Shaping a nanobody against a HicB family antitoxin

The target was a HicB family antitoxin, or possibly one domain of it, from a type II toxin-antitoxin system of Bacillota. Its site combined a helical face of alanines, acidic residues and a tryptophan with neighbouring strands and loops rich in small residues.

Target sequence: MKTLNDYMKMAYRMEIVEDKEEGGYVVSYPDLPGCITCGETIEAAVANAVDAKKAWIEAALEEEIEIHEPDNLEEDSGPFKLRIPRSLHR

Starting nanobody sequence: QVKLEESGGGLVQAGGSLRLSCAASGSVKGLNLIGWFRQAPGKEREFVADIWTHSGRTYYADSVKGRFTIYRDNYKNTVYLQMNSLKPEDTAVYYCNARSLLFGKEYWGQGTQVTVSS

Predicted complex (target, then binder):
């Protein structure tokens, strides 16, 4: 059974989008559905997102909700270690 | 999973003030926002204000901007609605509402009556 600390060490990607209508930045974790927050600067939004990730995982563990692990492109890809998510290609 | 308990409603003269409280208990770390709706007799429930967890960003209905202020107690899972310059049209039952995308649910309090006399 994995703990909060185990999940906090995993490489969950963030998506950061500027909010042109209300200002600031919205941050979400694609692999943690519903884990979303914002901030006036990128720095503030990322800090709030780390807090939101912790709270999301705590709530999921408390209520025994499944927590999906992020895709690990380097360690679990077998003999082929290069896998670049399409969201990172230009 | 989440229980919401309102307090602070009452009777007040126009121009007066009231402060509503909403205490959240249970699995509160899963909540994205807590806020207020209101419903006057014969009308649909309407949004008043909310505050988002972690960021603290607030949103208000146009009809209450500048008169109402929503805020959190940093040490409690309690959200307050400070209502100033109250008008008879603010008369309604005020409901605390919380939403969780993780749990896929909305939570509602029992409501607290606010009556503004002219």
């Amino acid at each position: 059974m994995k703990t909060l600390n185990d999940y906090m060490k995993m490489a969950y990607r963030m998506e950061i989008v500027e909010d042109k209508e209300e200002g600031g930045y919205v941050v979400s974790y694609p692999d943690l559905p519903g884990c979303i927050t914002c901030g006036e600067t990128i720095e503030a939004a990322v800090a709030n997102a780390v807090d939101a990730k912790k709270a999301w995982i705590e709530a999921a563990l408390e209520e025994e909700i499944e927590i999906h692990e992020p895709d690990n492109l380097e360690e679990d890809s077998g003999p082929f270690k290069l896998r670049i998510p399409r969201s990172l290609h230009r | 999973q989440v229980k919401l308990e309102e307090s602070g409603g009452g009777l007040v003269q126009a121009g007066g003030s009231l402060r509503l409280s909403c205490a959240a208990s249970g699995s509160v770390k899963g909540l994205n926002l807590i806020g207020w709706f209101r419903q006057a007799p014969g009308k649909e429930r309407e949004f008043v204000a909310d505050i988002w967890t972690h960021s603290g960003r607030t949103y208000y209905a146009d009809s209450v901007k500048g008169r109402f202020t929503i805020y959190r107690d940093n040490y409690k899972n309690t959200v307050y609605l400070q209502m100033n310059s109250l008008k008879p049209e603010d008369t309604a039952v005020y409901y605390c509402n919380a939403r969780s995308l993780l749990f896929g649910k909305e939570y509602w309090g029992q409501g607290t009556q606010v009556t503004v006399s002219s």

All structures and effects on binding described here were computed rather than measured. Residues are numbered sequentially along each chain, not by an antibody scheme.

In the starting model, the binder's CDR1 and CDR3 loops lay mainly against the helical face, while CDR2 reached across to the strands. Each design added one or more swaps to the template, meaning the best design so far, and was compared with it.

The first design carried S27N in CDR1, where serine had rested against target E63 and hydrogen bonded to it. Predicted affinity rose, and this design became the template. Asparagine kept a hydrogen bond to E63, added one to the backbone of target A59, and lay against target A59, E62 and E63. Its longer amide side chain probably bridged points on the helix that serine could not span.

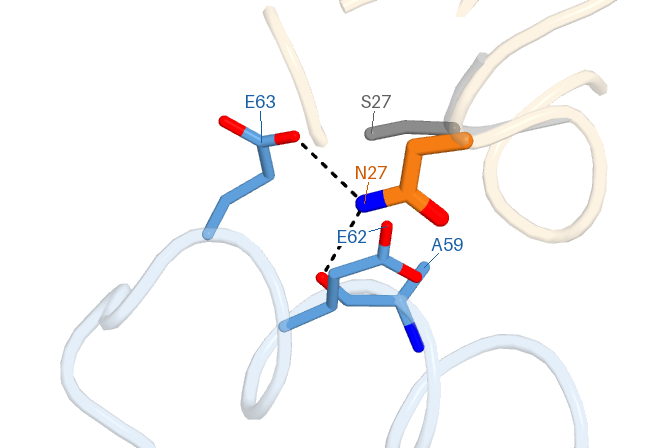
S27N is shown with the old side chain in gray, the new one in orange, and target A59, E62 and E63 in blue. These views use one predicted model apiece and draw its polar contacts as dashes; only those that persist from model to model count as bonds in the text.

Next came R57M in CDR2. The arginine had formed a salt bridge with target D19, hydrogen bonded to the backbone of target G23 and leaned on target C38. Predicted affinity fell sharply. Methionine touched target C38 and G39, but the binder shifted and its N27 no longer packed against target E63. In this template, nonpolar contact apparently could not replace the arginine's polar anchors.

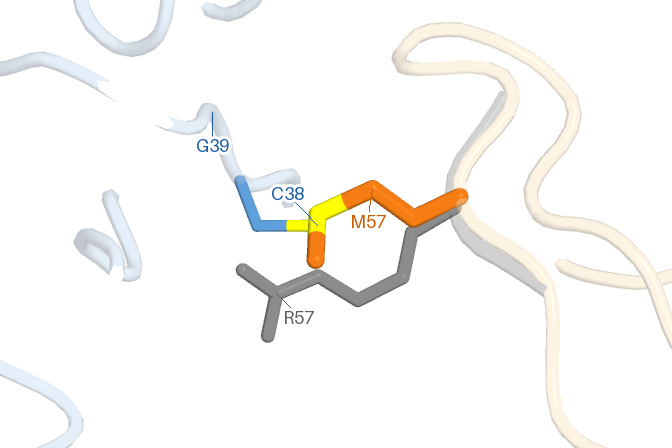
R57M is shown beside target C38 and G39, with the old binder laid onto the new pose.

G56P changed the neighbouring CDR2 glycine, which had no steady contact with the target. The result was a rise in predicted affinity, and the template became S27N/G56P. Proline only grazed target N48, but binder H54 gained a backbone hydrogen bond to target T37, and binder S55 gained a hydrogen bond to the backbone of target C38. Proline restricts the backbone, so it may have held the loop in a shape that matched the target's strand.

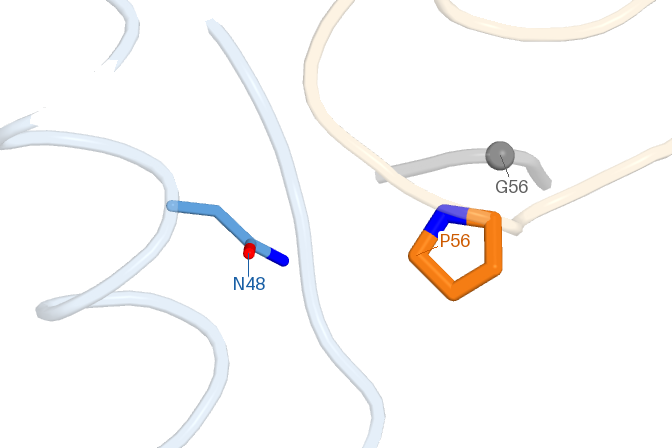
G56P is shown near target N48.

The pair N27K/R57W altered CDR1 and CDR2 together. Binder N27 had hydrogen bonded to target A59 and E63, while binder R57 had met target G23 and C38. Predicted affinity fell a long way. Lysine made a salt bridge with E63 but gave up the contacts with target A59 and E62. Tryptophan spread over target G23, G24, C38, G39, E40 and R86. Elsewhere, binder H54 reached target A55 and binder L102 left target A60. Neither swap could be blamed separately, but a wider footprint was no guarantee of a better prediction.

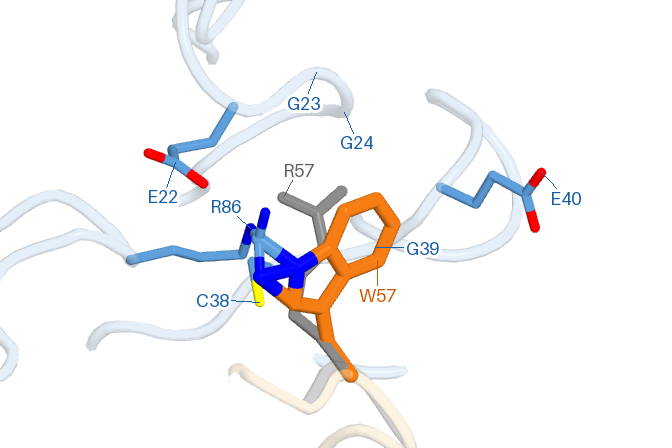
R57W is shown among target E22, G23, G24, C38, G39, E40 and R86, with the old binder laid onto the new pose.

R57G removed the CDR2 side chain that had bonded to the backbone of target G23 and touched target C38. Predicted affinity fell. Glycine made no steady contact, and binder S55 lost its hydrogen bond to C38 while picking up contact with target N48. A new backbone hydrogen bond from binder Q1 to target E63 did not compensate. A side chain at position 57 probably helped seat the loop on the strand.

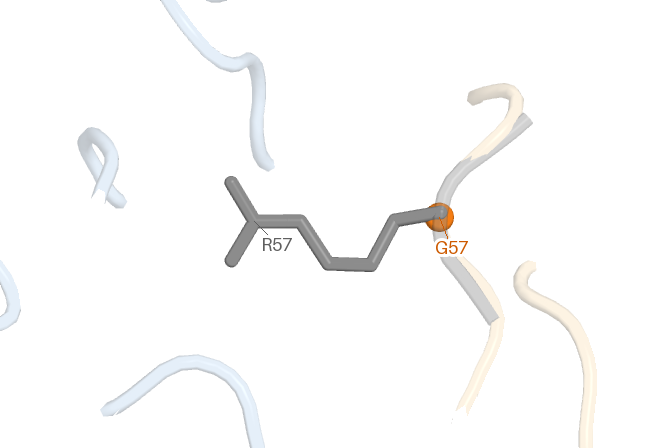
R57G is shown with the old binder laid onto the new pose and no target residue close enough to draw.

Back in CDR1, G30S replaced a glycine that had only brushed target A59. The fall in predicted affinity was large. Serine likewise just brushed A59, while binder N27 lost contact with target E62 and binder Y59 gained contact with target E22. These small changes did not explain so large a loss. The loop may have needed a backbone conformation that comes most easily to glycine.

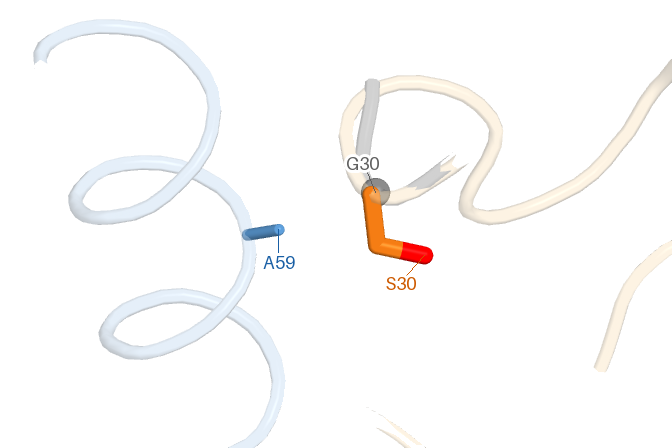
G30S is shown beside target A59, with the old binder laid onto the new pose.

K29L exchanged a CDR1 lysine that had lain along target A55 and E58 and formed a salt bridge with the latter. Predicted affinity was essentially unchanged, and the template kept its lysine. Leucine preserved the packing without the charge pair. This suggested that the lysine's hydrocarbon stem did much of the work, as exposed salt bridges often add little in water.

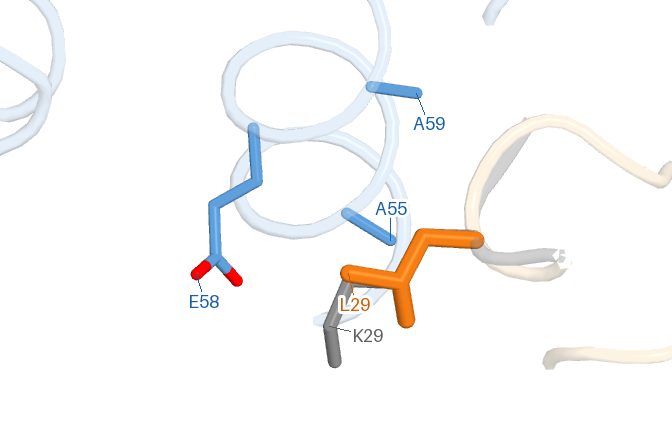
K29L is shown with target A55, E58 and A59.

The following design combined R57M/E106D. In CDR2, R57 had bonded to the backbone of target G23 and rested on target C38, whereas E106 in CDR3 had no steady target contact. Predicted affinity rose, making S27N/G56P/R57M/E106D the template. Methionine lay against target C38 and G39, binder Y59 gained contact with target E22, and the aspartate had no steady partner either.

R57M had done badly before, so its surroundings evidently mattered. With P56 present, the arginine had already lacked its salt bridge to target D19, and a stiffer loop may have accepted methionine more readily. An indirect effect of E106D was also possible, and no design separated these explanations.

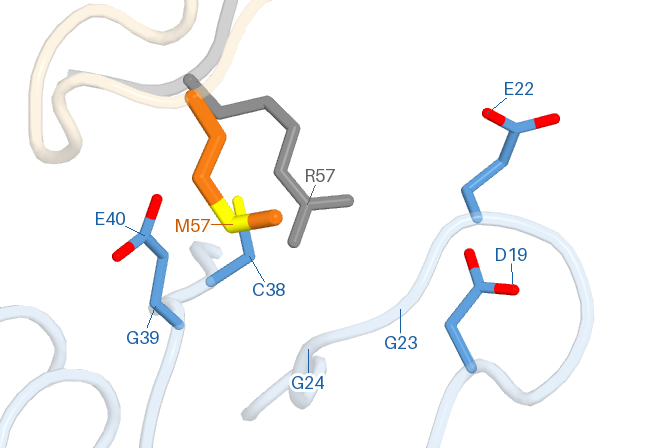
R57M is shown with target D19, E22, G23, G24, C38, G39 and E40.

G30F put an aromatic ring in place of the CDR1 glycine that had skimmed target A59. Predicted affinity fell steeply. Phenylalanine reached target W56, A59, A60 and I65, the patch already used by binder L102, and the binder moved. Binder N27 lost its backbone hydrogen bond with target A59 and its packing against target A59 and E62, although binder K29 found a salt bridge with E62. The ring probably crowded the existing fit. Taken with G30S, this suggested that the position tolerated side chains poorly.

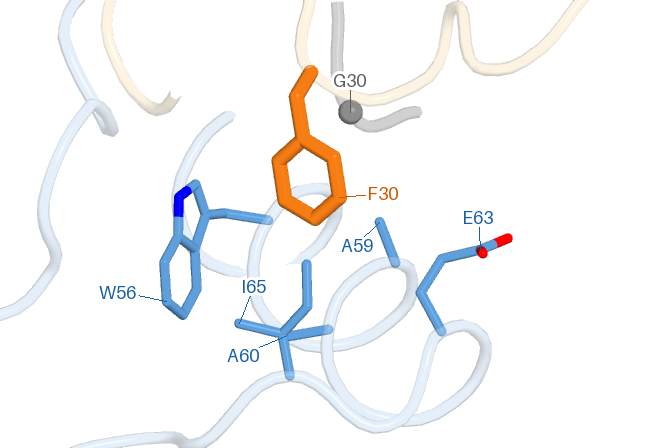
G30F is shown with target W56, A59, A60, E63 and I65.

In CDR3, L102I changed the leucine that had nestled against target W56, A59, A60 and I65. This brought a fall in predicted affinity. Isoleucine kept the rest of that patch but lost A59, and binder N32 gained a hydrogen bond to the backbone of target I36. The two side chains are the same size, so shape was the likely cause, with isoleucine branching closer to the backbone.

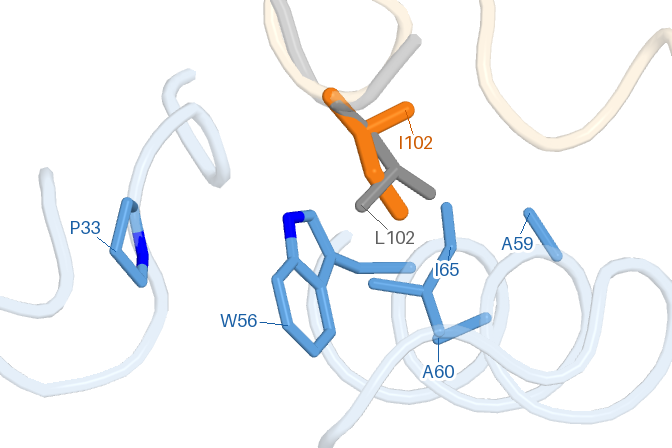
L102I is shown with target P33, W56, A59, A60 and I65.

L102V placed valine at the same spot, where leucine had covered target W56, A59, A60 and I65. Predicted affinity fell heavily. Valine reached only W56. New contacts from binder L33 and R99 to target L88, and from binder F47 to target H89, did not make up the loss. Being shorter as well as branched near the backbone, valine probably left the hydrophobic patch underfilled.

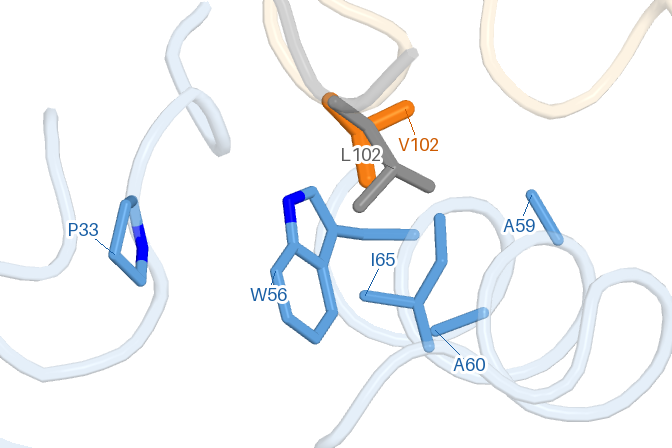
L102V is shown with target P33, W56, A59, A60 and I65.

S55T added a methyl group to the CDR2 serine that had sat against target C38 and hydrogen bonded to its backbone. A sharp fall in predicted affinity followed. Threonine still touched C38, but it now contacted target N48 and hydrogen bonded there instead. Binder H54 also lost its backbone bond to target T37. The extra bulk probably disturbed the close fit between loop and strand.

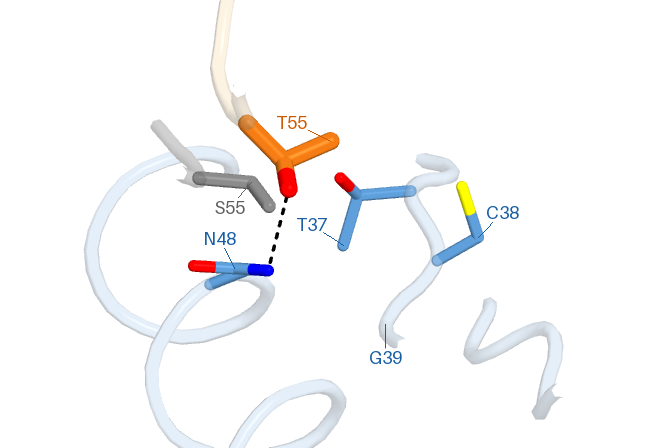
S55T is shown with target T37, C38, G39 and N48.

S55G took the side chain off that same serine, the hydrogen bond partner of target C38. Predicted affinity fell, though less than with threonine. Glycine made only glancing contact with target T37, C38 and N48, and the bond was gone. An empty position thus seemed less costly than a crowded one.

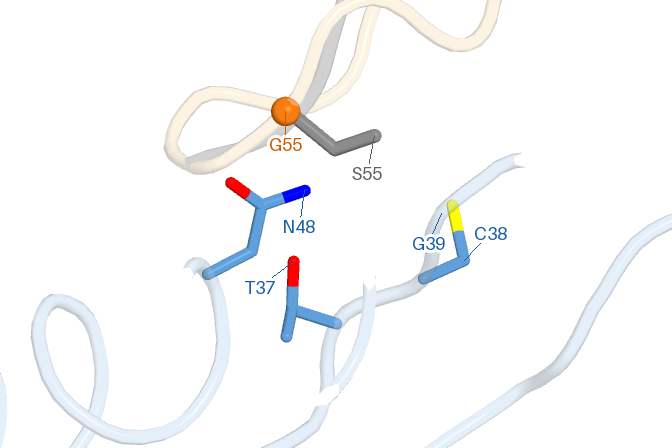
S55G is shown with target T37, C38, G39 and N48.

Another design joined N27T/S55G. Binder N27 had engaged target A59, E62 and E63, and binder S55 had bonded to target C38. Predicted affinity again fell. Threonine lay against the same helical residues and hydrogen bonded to E62 and E63, but not to the A59 backbone, while glycine merely grazed target N48. The outcome resembled that of S55G alone, so the missing serine could have accounted for it, with no clear rescue from N27T.

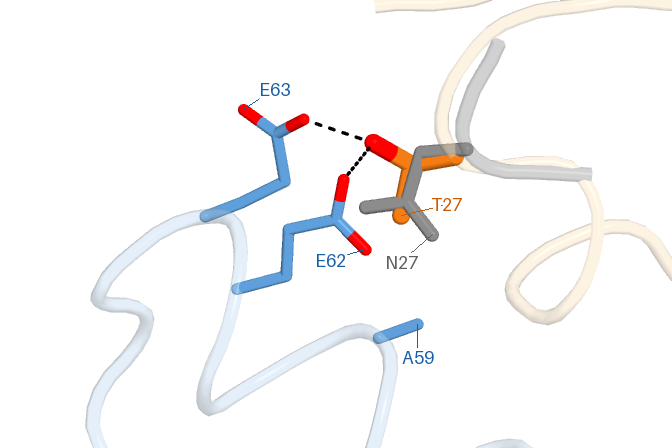
N27T is shown with target A59, E62 and E63.

S55M/L101V changed the CDR2 serine bonded to target C38 and a CDR3 leucine that had rested on target G34. Predicted affinity fell by a wide margin. Methionine lay along target I36, T37 and C38 without the hydrogen bond, and valine touched target P33, G34 and P85. The binder shifted, its W52 losing target T37 and C38 and its H54 losing target A52. Crowding at position 55 would fit the threonine result, but L101V may have contributed.

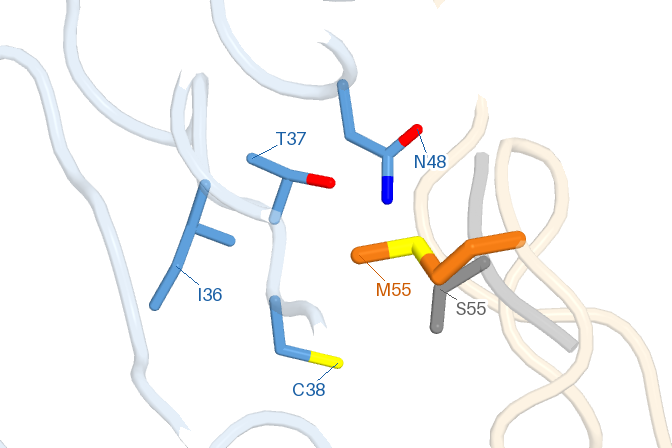
S55M is shown with target I36, T37, C38 and N48, with the old binder laid onto the new pose.

S55Y/F103H replaced the same serine, again bonded to target C38, and a CDR3 phenylalanine that had covered target E63 and I65. Predicted affinity fell greatly. The binder could not be placed reliably on the target, so no new contacts could be assigned. Tyrosine may have been too bulky for the strand, or histidine too polar beside I65, but their effects could not be told apart.

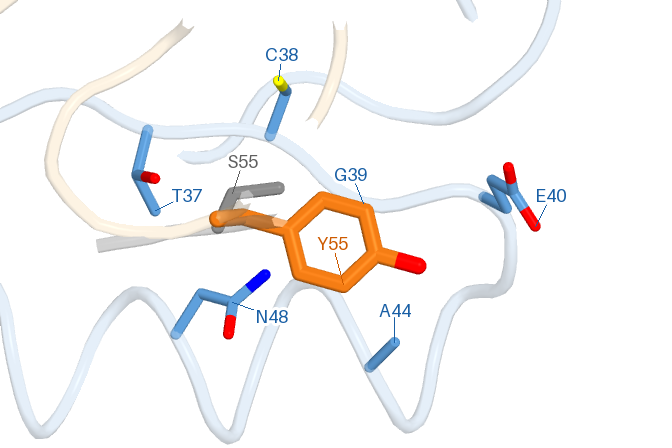
S55Y is shown with target T37, C38, G39, E40, A44 and N48.

The best design overall was S27N/G56P/R57M/E106D. Its predicted affinity was far above that of the starting nanobody, and its interface was modelled with confidence.

Final nanobody sequence: QVKLEESGGGLVQAGGSLRLSCAASGNVKGLNLIGWFRQAPGKEREFVADIWTHSPMTYYADSVKGRFTIYRDNYKNTVYLQMNSLKPEDTAVYYCNARSLLFGKDYWGQGTQVTVSS

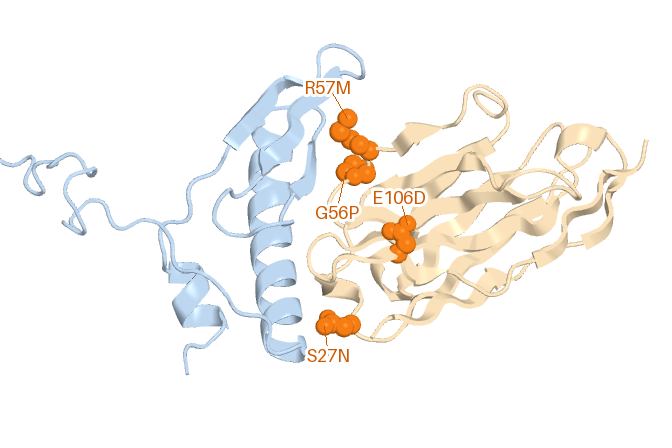
The whole final complex is shown with the target in pale blue, the binder in pale orange, and side chains that differ from the start as orange spheres.

On the target's helical face, the predictions favored asparagine at binder position 27, bridging the backbone of target A59 and the acidic E63. They also favored leucine at 102, filling the patch formed by target W56, A59, A60 and I65, with binder F103 alongside. Binder position 29 accepted lysine or leucine, so packing seemed to matter more there than charge, and position 30 did best as glycine.

Along the strands, the predictions favored a small hydrogen-bonding serine at binder position 55 and proline at 56, with binder W52 and H54 also seated against the target. Methionine at 57 was favored only in the company of P56 and D106. The changes to avoid were adding a side chain at 30, shortening or rebranching the leucine at 102, enlarging or removing the serine side chain at 55, and stripping position 57 to glycine. Above all, the predictions favored preserving the hydrogen bonds to the target's backbone over gaining contact through extra bulk.